# Designing a minibinder against a Bacillaceae phage tail protein

Target, a phage tail protein from Bacillaceae: MSKLRETILNIKDIKIEKVFVPEWNVEVEVRGLSGAARNRILSKAIDNKGNINFDAMYPDLIVASLFDPELNEPIFKPEVRDAINAKSGKALERISRVAMKLSGLDDGQIDEKVKN

Starting binder: ESLSPEEIERTLKEQMRQLEELLREAKKHGGSHSEEYEEKLKFMAPFLIFLYHLFFGPVDVYFEDLLDASTDEVIEVLEKVRRRPDQ

Co-folded model of the target and the binder:
Amino acid sequence: MSKLRETILNIKDIKIEKVFVPEWNVEVEVRGLSGAARNRILSKAIDNKGNINFDAMYPDLIVASLFDPELNEPIFKPEVRDAINAKSGKALERISRVAMKLSGLDDGQIDEKVKN
Amino acid sequence: ESLSPEEIERTLKEQMRQLEELLREAKKHGGSHSEEYEEKLKFMAPFLIFLYHLFFGPVDVYFEDLLDASTDEVIEVLEKVRRRPDQ
Repeated sequence: MSKLRETILNIKDIKIEKVFVPEWNVEVEVRGLSGAARNRILSKAIDNKGNINFDAMYPDLIVASLFDPELNEPIFKPEVRDAINAKSGKALERISRVAMKLSGLDDGQIDEKVKN
Repeated sequence: ESLSPEEIERTLKEQMRQLEELLREAKKHGGSHSEEYEEKLKFMAPFLIFLYHLFFGPVDVYFEDLLDASTDEVIEVLEKVRRRPDQ
């Protein structure tokens, strides 16, 4: 009998939300961060001197979280990080907020959406 | 080579404090240039809070929607997170 190992490995525990982005007039799928994506974002967030890299943060979050709902694949590859930074700050923040919510930020800490 | 959890927490709280100071200064200047700069600064706050959440777990903040928050509301949220007891 496959024990907890098979159960855990087969469970899809990543939250997903479709989001309309008015600035781009498209609907995208935002996914919560996997453990690997969280670790990659954290490792780039603060350098060994304690500096926070704000210019890279939202692009890395967007690349990791933004999926095409029809193709079921990432919309952006890491190579376009600079192009992402050139987009509307409001659009990037809206998407990033959803990605952060789905990654656990919204679990009973920030708003009233965490109701019984 | 990597920072300790205590160093990370201090760094994040110091960045929040610096952002609070920058936000207060941006409010004093007013105008469209100040308004754009002020909005850019406000955009950084949810990211700092997110990083803090990722390292140290859920934060107890009252702030519901950082996208449309006033500058004073953003400052209040940053202060609340920064005053959280160290982990």

All structures and effects on binding here are computed rather than measured, and reflect how a structure prediction model judges the interface.

## The binder's second and third helices

Problem: What comes of glutamate in place of Phe43 and tyrosine in place of Leu66 in the binder?

Solution: Predicted binding is reduced, and the starting design remains the baseline. Neither design docks convincingly, so contacts cannot explain the difference.

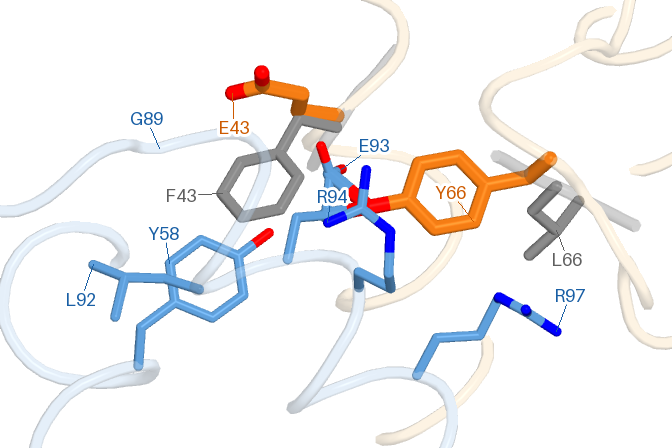
Substitutions to Glu43 and Tyr66 with target Tyr58, Glu93 and Arg97, showing old side chains in gray, new ones in orange and target residues in blue. Here and below, any dashes link polar atoms that lie close in one sampled model; the description keeps to bonds found in a majority of the models.

Problem: What if the third helix takes serine in place of Glu64 and phenylalanine in place of Leu67?

Solution: The modelled interface improves, making this mutant the baseline. A credible pose emerges, with Phe67 against target Arg97 and Met100. Ser64 has no stable partner, but either substitution could be responsible.

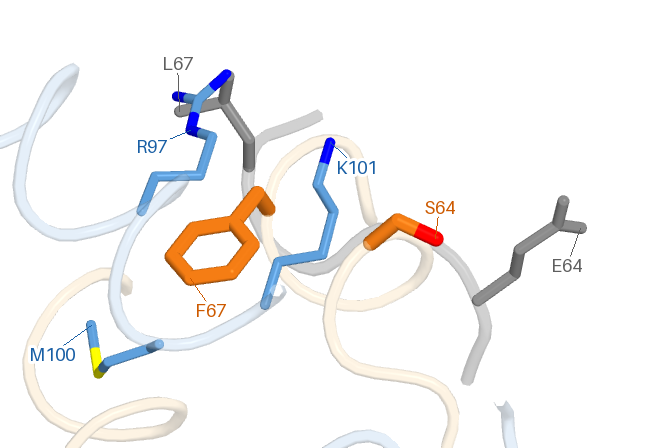
Binder Ser64 and Phe67 with target Arg97, Met100 and Lys101, the old binder overlaid on the new pose.

## Across the binder's helices

Problem: How does the binder fare with glutamate in place of Leu12 and asparagine in place of both Phe47 and Asp68?

Solution: Predicted binding falls sharply, so the baseline stays. Leu12 normally meets target Ile46, Phe47 meets target Phe54 and Met57, and Asp68 forms a salt bridge with target Arg97. Removing hydrophobic packing and a charge pair together may be why no reliable pose remains.

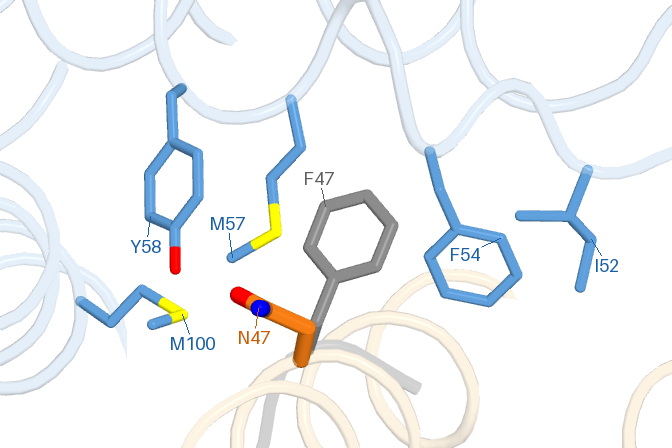
Binder Asn47, overlaid on the earlier pose, with target Phe54 and Met57.

Problem: What about asparagine in place of Thr11, tyrosine in place of Phe43 and lysine in place of Phe63?

Solution: Predicted binding is essentially unchanged, and nothing is kept. Binder position 11 still touches target Gly50, position 43 keeps target Glu93 but loses Met57 and Tyr58, and position 63 sheds only marginal contacts. New packing between binder Ile49 and target Leu105 may compensate.

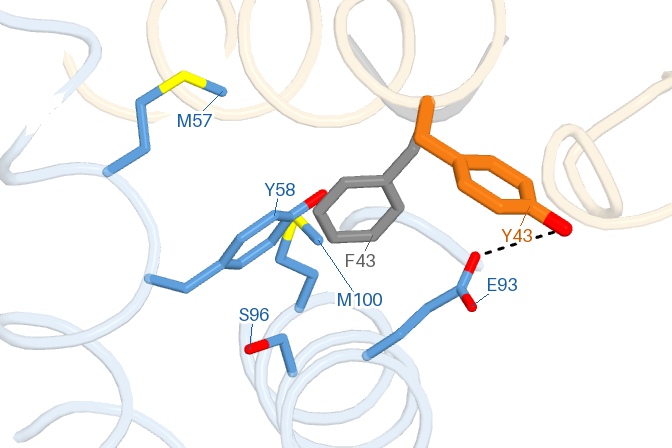
Binder Tyr43 with target Met57, Tyr58 and Glu93.

Problem: What follows from tryptophan in place of Gln15 and serine in place of Phe50?

Solution: The modelled interface deteriorates severely, and the mutant, now without a dependable pose, is dropped. In the baseline, binder Gln15 touches target Ile52, while Phe50 lies against target Leu33, Met100 and Ser103. Serine probably leaves that site underfilled, though tryptophan's bulk could also interfere.

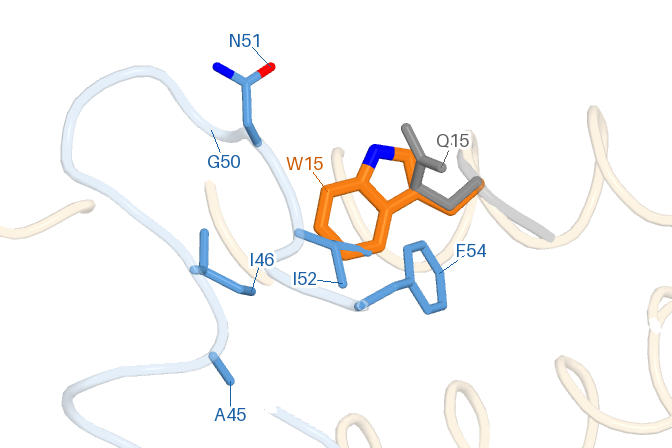
Binder Trp15, overlaid on the earlier pose, with target Gly50 and Ile52.

Problem: How do methionine in place of Phe43, isoleucine in place of His53 and proline in place of Phe67 perform?

Solution: Together they are expected to hurt, leaving the baseline intact. Docking becomes uncertain, obscuring the cause. The replaced binder rings pack against the target, Phe43 on Met57, Tyr58 and Glu93, and Phe67 on Arg97 and Met100, whereas His53 only grazes it.

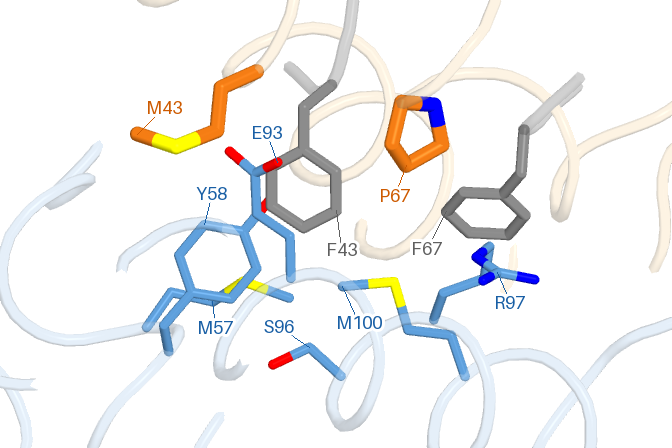
Binder Met43 and Pro67 with target Tyr58, Arg97 and Met100.

## The second helix and the following loop

Problem: What do arginine in place of Glu39 and alanine in place of Pro46 do in the binder's second helix?

Solution: Predicted binding is improved, and both enter the baseline. Arg39 forms a salt bridge with target Glu93, where Glu39 has no steady partner. Position 46 still only brushes target Met100, although removing proline may stabilize the helix.

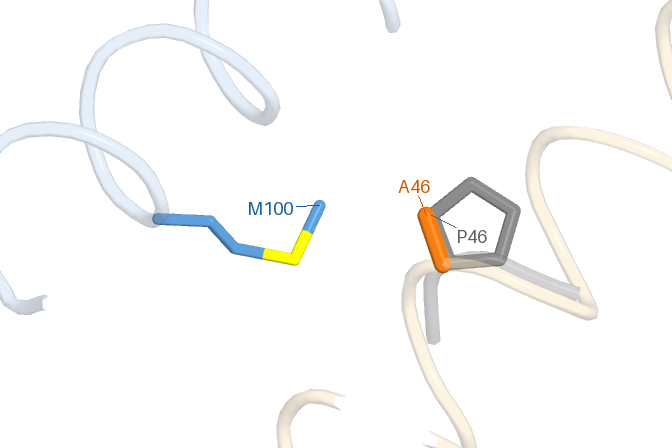
Binder Ala46 with target Met100.

Problem: What happens with glutamate in place of Phe47 and proline in place of Asp60?

Solution: The modelled interface deteriorates, so neither is retained. Binder Glu47 still reaches target Phe54 and Met57 but loses Leu61, and its charge probably suits this oily patch poorly. In the loop, Pro60 gives up a faint contact with target Gln109.

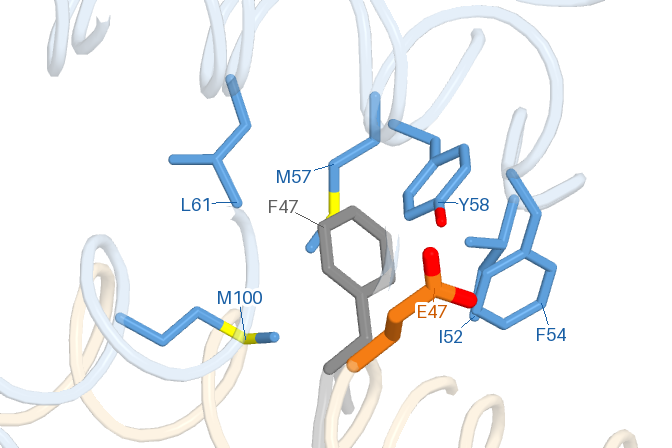
Binder Glu47 with target Phe54, Met57 and Leu61.

Problem: What about aspartate in place of Tyr62 and proline in place of Phe67?

Solution: The pair is expected to help and joins the baseline. Loop position 62 shifts from target Gln109 to Ile110, while Pro67 preserves packing on target Arg97. The benefit may be indirect: binder His53 gains a hydrogen bond to target Asp107, and Ser64 now meets target Lys101.

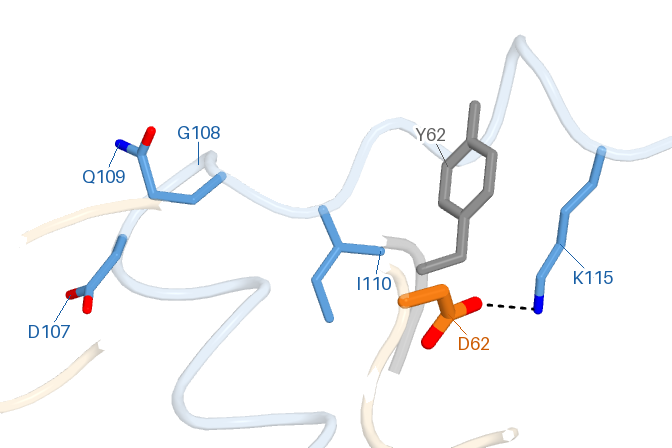
Binder Asp62 with target Asp107, Gln109 and Ile110.

Problem: How does the binder respond to leucine in place of both Phe47 and Phe50?

Solution: Predicted binding is greatly reduced, and both phenylalanines stay. Leu47 loses target Leu61, and Leu50 loses target Leu33 and Ser103. Hydrophobicity alone seems insufficient without the reach of the rings.

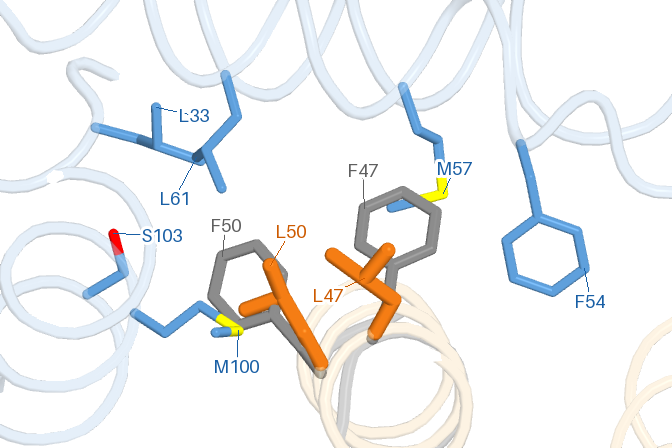
Binder Leu47 and Leu50 with target Leu33, Phe54 and Leu61.

Problem: What results from tyrosine in place of Phe50 and asparagine in place of Asp62?

Solution: The modelled interface worsens, and the baseline holds. Binder Tyr50 gains a hydrogen bond to target Ser103 but loses Leu33, Asn62 leaves target Ile110, and Phe47 slips off target Leu61. New hydrogen bonding apparently cannot repay the lost packing.

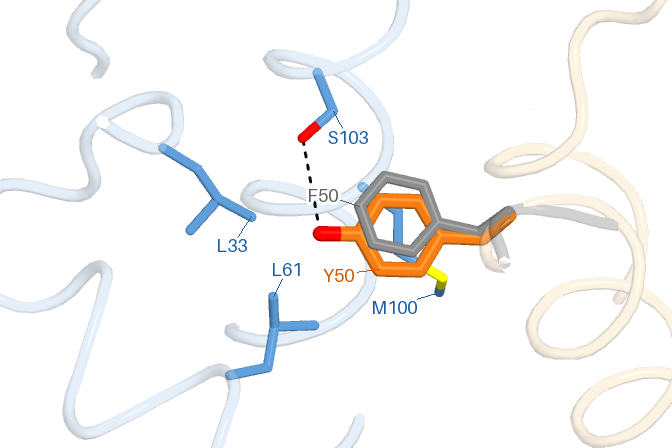
Binder Tyr50 with target Leu33, Met100 and Ser103.

Problem: What if the binder carries glutamine in place of Met44 and aspartate in place of Phe50?

Solution: This is expected to hurt badly and is discarded. The mutant has no trustworthy pose. Baseline Met44 covers target Phe54, and Phe50 occupies the site around target Leu33 and Leu61, where burying a charge is probably costly.

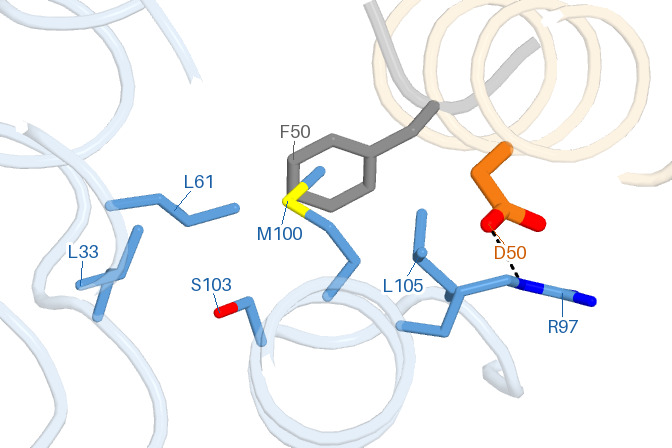
Binder Asp50 with target Leu33, Leu61 and Met100.

Problem: Where do proline in place of Arg39 and arginine in place of Asp62 lead?

Solution: Predicted binding drops, so neither carries forward. Binder position 39 forfeits its salt bridge with target Glu93, and position 62 its contact with target Ile110. Proline may also disturb the second helix.

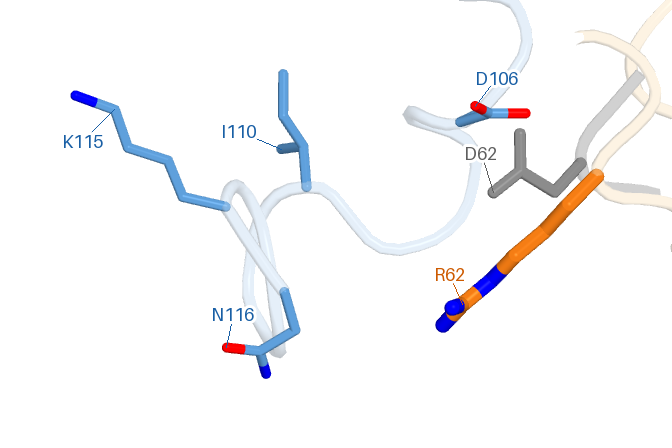
Binder Arg62 with target Asp106, Ile110 and Lys115.

Problem: How do tryptophan in place of Phe47 and glutamine in place of Phe63 fare?

Solution: The modelled interface deteriorates markedly, and the baseline stands. Binder Trp47 keeps its target partners and adds Ile41, while Gln63 loosens the contact with target Met100. Crowding by tryptophan is possible, but the contacts do not explain so large a loss.

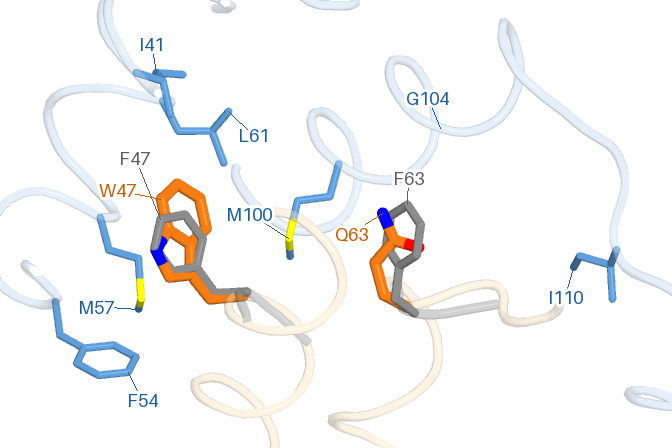
Binder Trp47 and Gln63 with target Ile41, Phe54 and Met100.

Problem: What is the effect of valine in place of His53 and serine in place of Asp65?

Solution: Predicted binding is reduced, and the mutant is set aside. Two polar links vanish, either of which could matter: binder His53's hydrogen bond to target Asp107 and binder Asp65's salt bridge with target Arg97.

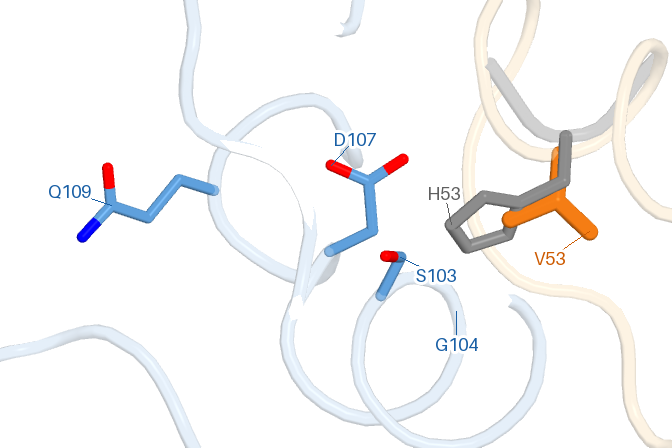
Binder Val53 with target Gly104 and Asp107.

Problem: What does methionine in place of Phe43 do alone?

Solution: It is expected to help and enters the baseline. Binder Met43 retains target Met57, Tyr58, Arg97 and Met100 while releasing Glu93 and Ser96. A flexible chain may fit here better than a rigid ring. The earlier loss with Met43 and Pro67 may therefore reflect Ile53 or the different background.

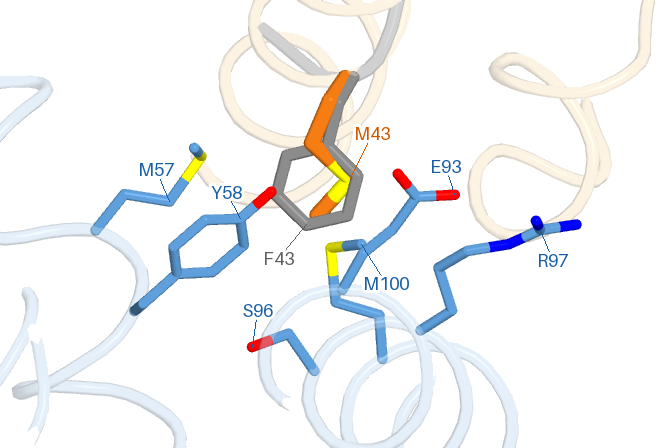
Binder Met43 with target Met57, Tyr58 and Met100.

## The first helix and the hydrophobic center

Problem: What about alanine in place of Thr11, asparagine in place of Gln15 and alanine in place of Leu48?

Solution: The modelled interface improves, and all three join the baseline. Binder Asn15 adds hydrogen bonds to the target's loop backbone at Gly50 and Ile52. Ala11 loses target Ile46, and Ala48 loses target Phe54 and only skims Ile52, which binder Leu12 now reaches. Smaller side chains may let the loop settle closer, though their contributions cannot be separated.

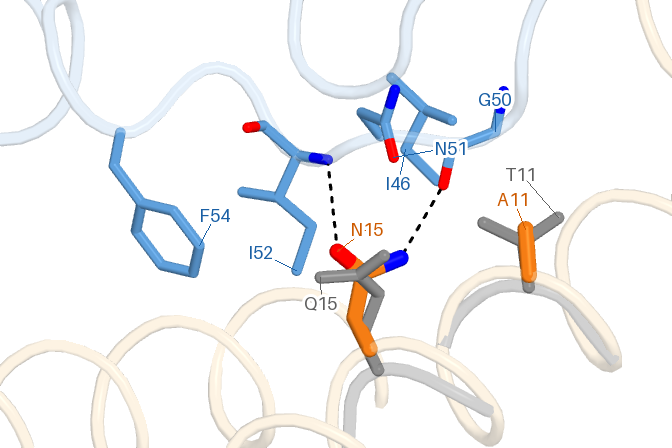
Binder Ala11 and Asn15 with target Ile46, Gly50 and Ile52.

Problem: What comes of phenylalanine in place of Ala11, glutamate in place of Phe47 and leucine in place of Phe50?

Solution: Predicted binding plunges, and none is adopted. No convincing pose survives, plausibly because the binder loses the rings covering target Phe54, Leu61 and Met100. Phe11 might also crowd target Gly50.

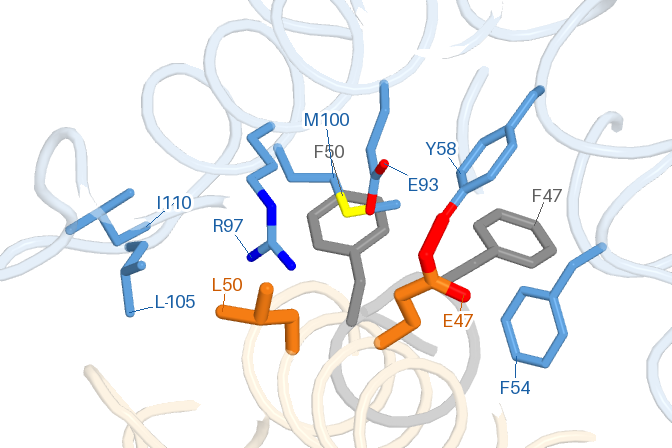
Binder Glu47 and Leu50 with target Phe54, Tyr58 and Met100.

Problem: How does the binder do with threonine in place of Ala11 and valine in place of Phe63?

Solution: The modelled interface deteriorates, leaving the baseline as it is. Thr11 regains target Ile46, and Val63 trades target Gln109 for Leu105. The cost may lie nearby, where binder His53 and Val61 lose hydrogen bonds to target Asp107 and Gln109, respectively.

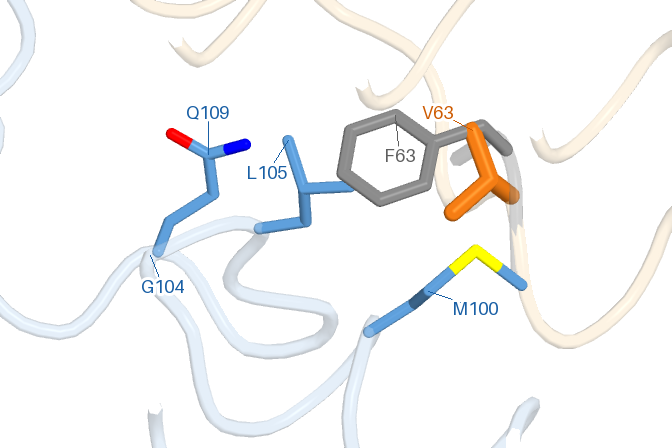
Binder Val63 with target Met100, Leu105 and Gln109.

## The whole interface

The best design overall, with predicted binding far above that of the start: ESLSPEEIERALKENMRQLEELLREAKKHGGSHSEEYERKLKMMAAFAIFLYHLFFGPVDVDFSDLPDASTDEVIEVLEKVRRRPDQ

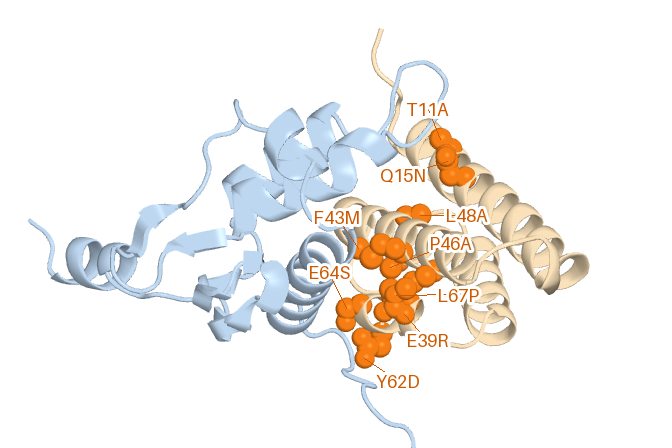
The final complex, with the target pale blue, the binder pale orange and side chains that differ from the start as orange spheres.

The predictions favor a hydrophobic center on the binder's second helix: flexible Met43 against target Met57 and Tyr58, Phe47 against target Phe54, Met57 and Leu61, and Phe50 against target Leu33, Leu61 and Met100. Only the preference for Met43 rests on an isolated substitution.

Around that center, they favor a compact first helix face, with Ala11 and hydrogen-bonding Asn15 at the target's Gly50 loop. The preferred designs also pair binder Arg39 with target Glu93, His53 with target Asp107, and Asp65 and Asp68 with target Arg97, while keeping Phe63 on target Met100.

The predictions discourage breaking those polar links and, above all, replacing binder Phe47 or Phe50. Every mutant that alters either ring has reduced predicted binding, whether the replacement is smaller, larger, polar or charged.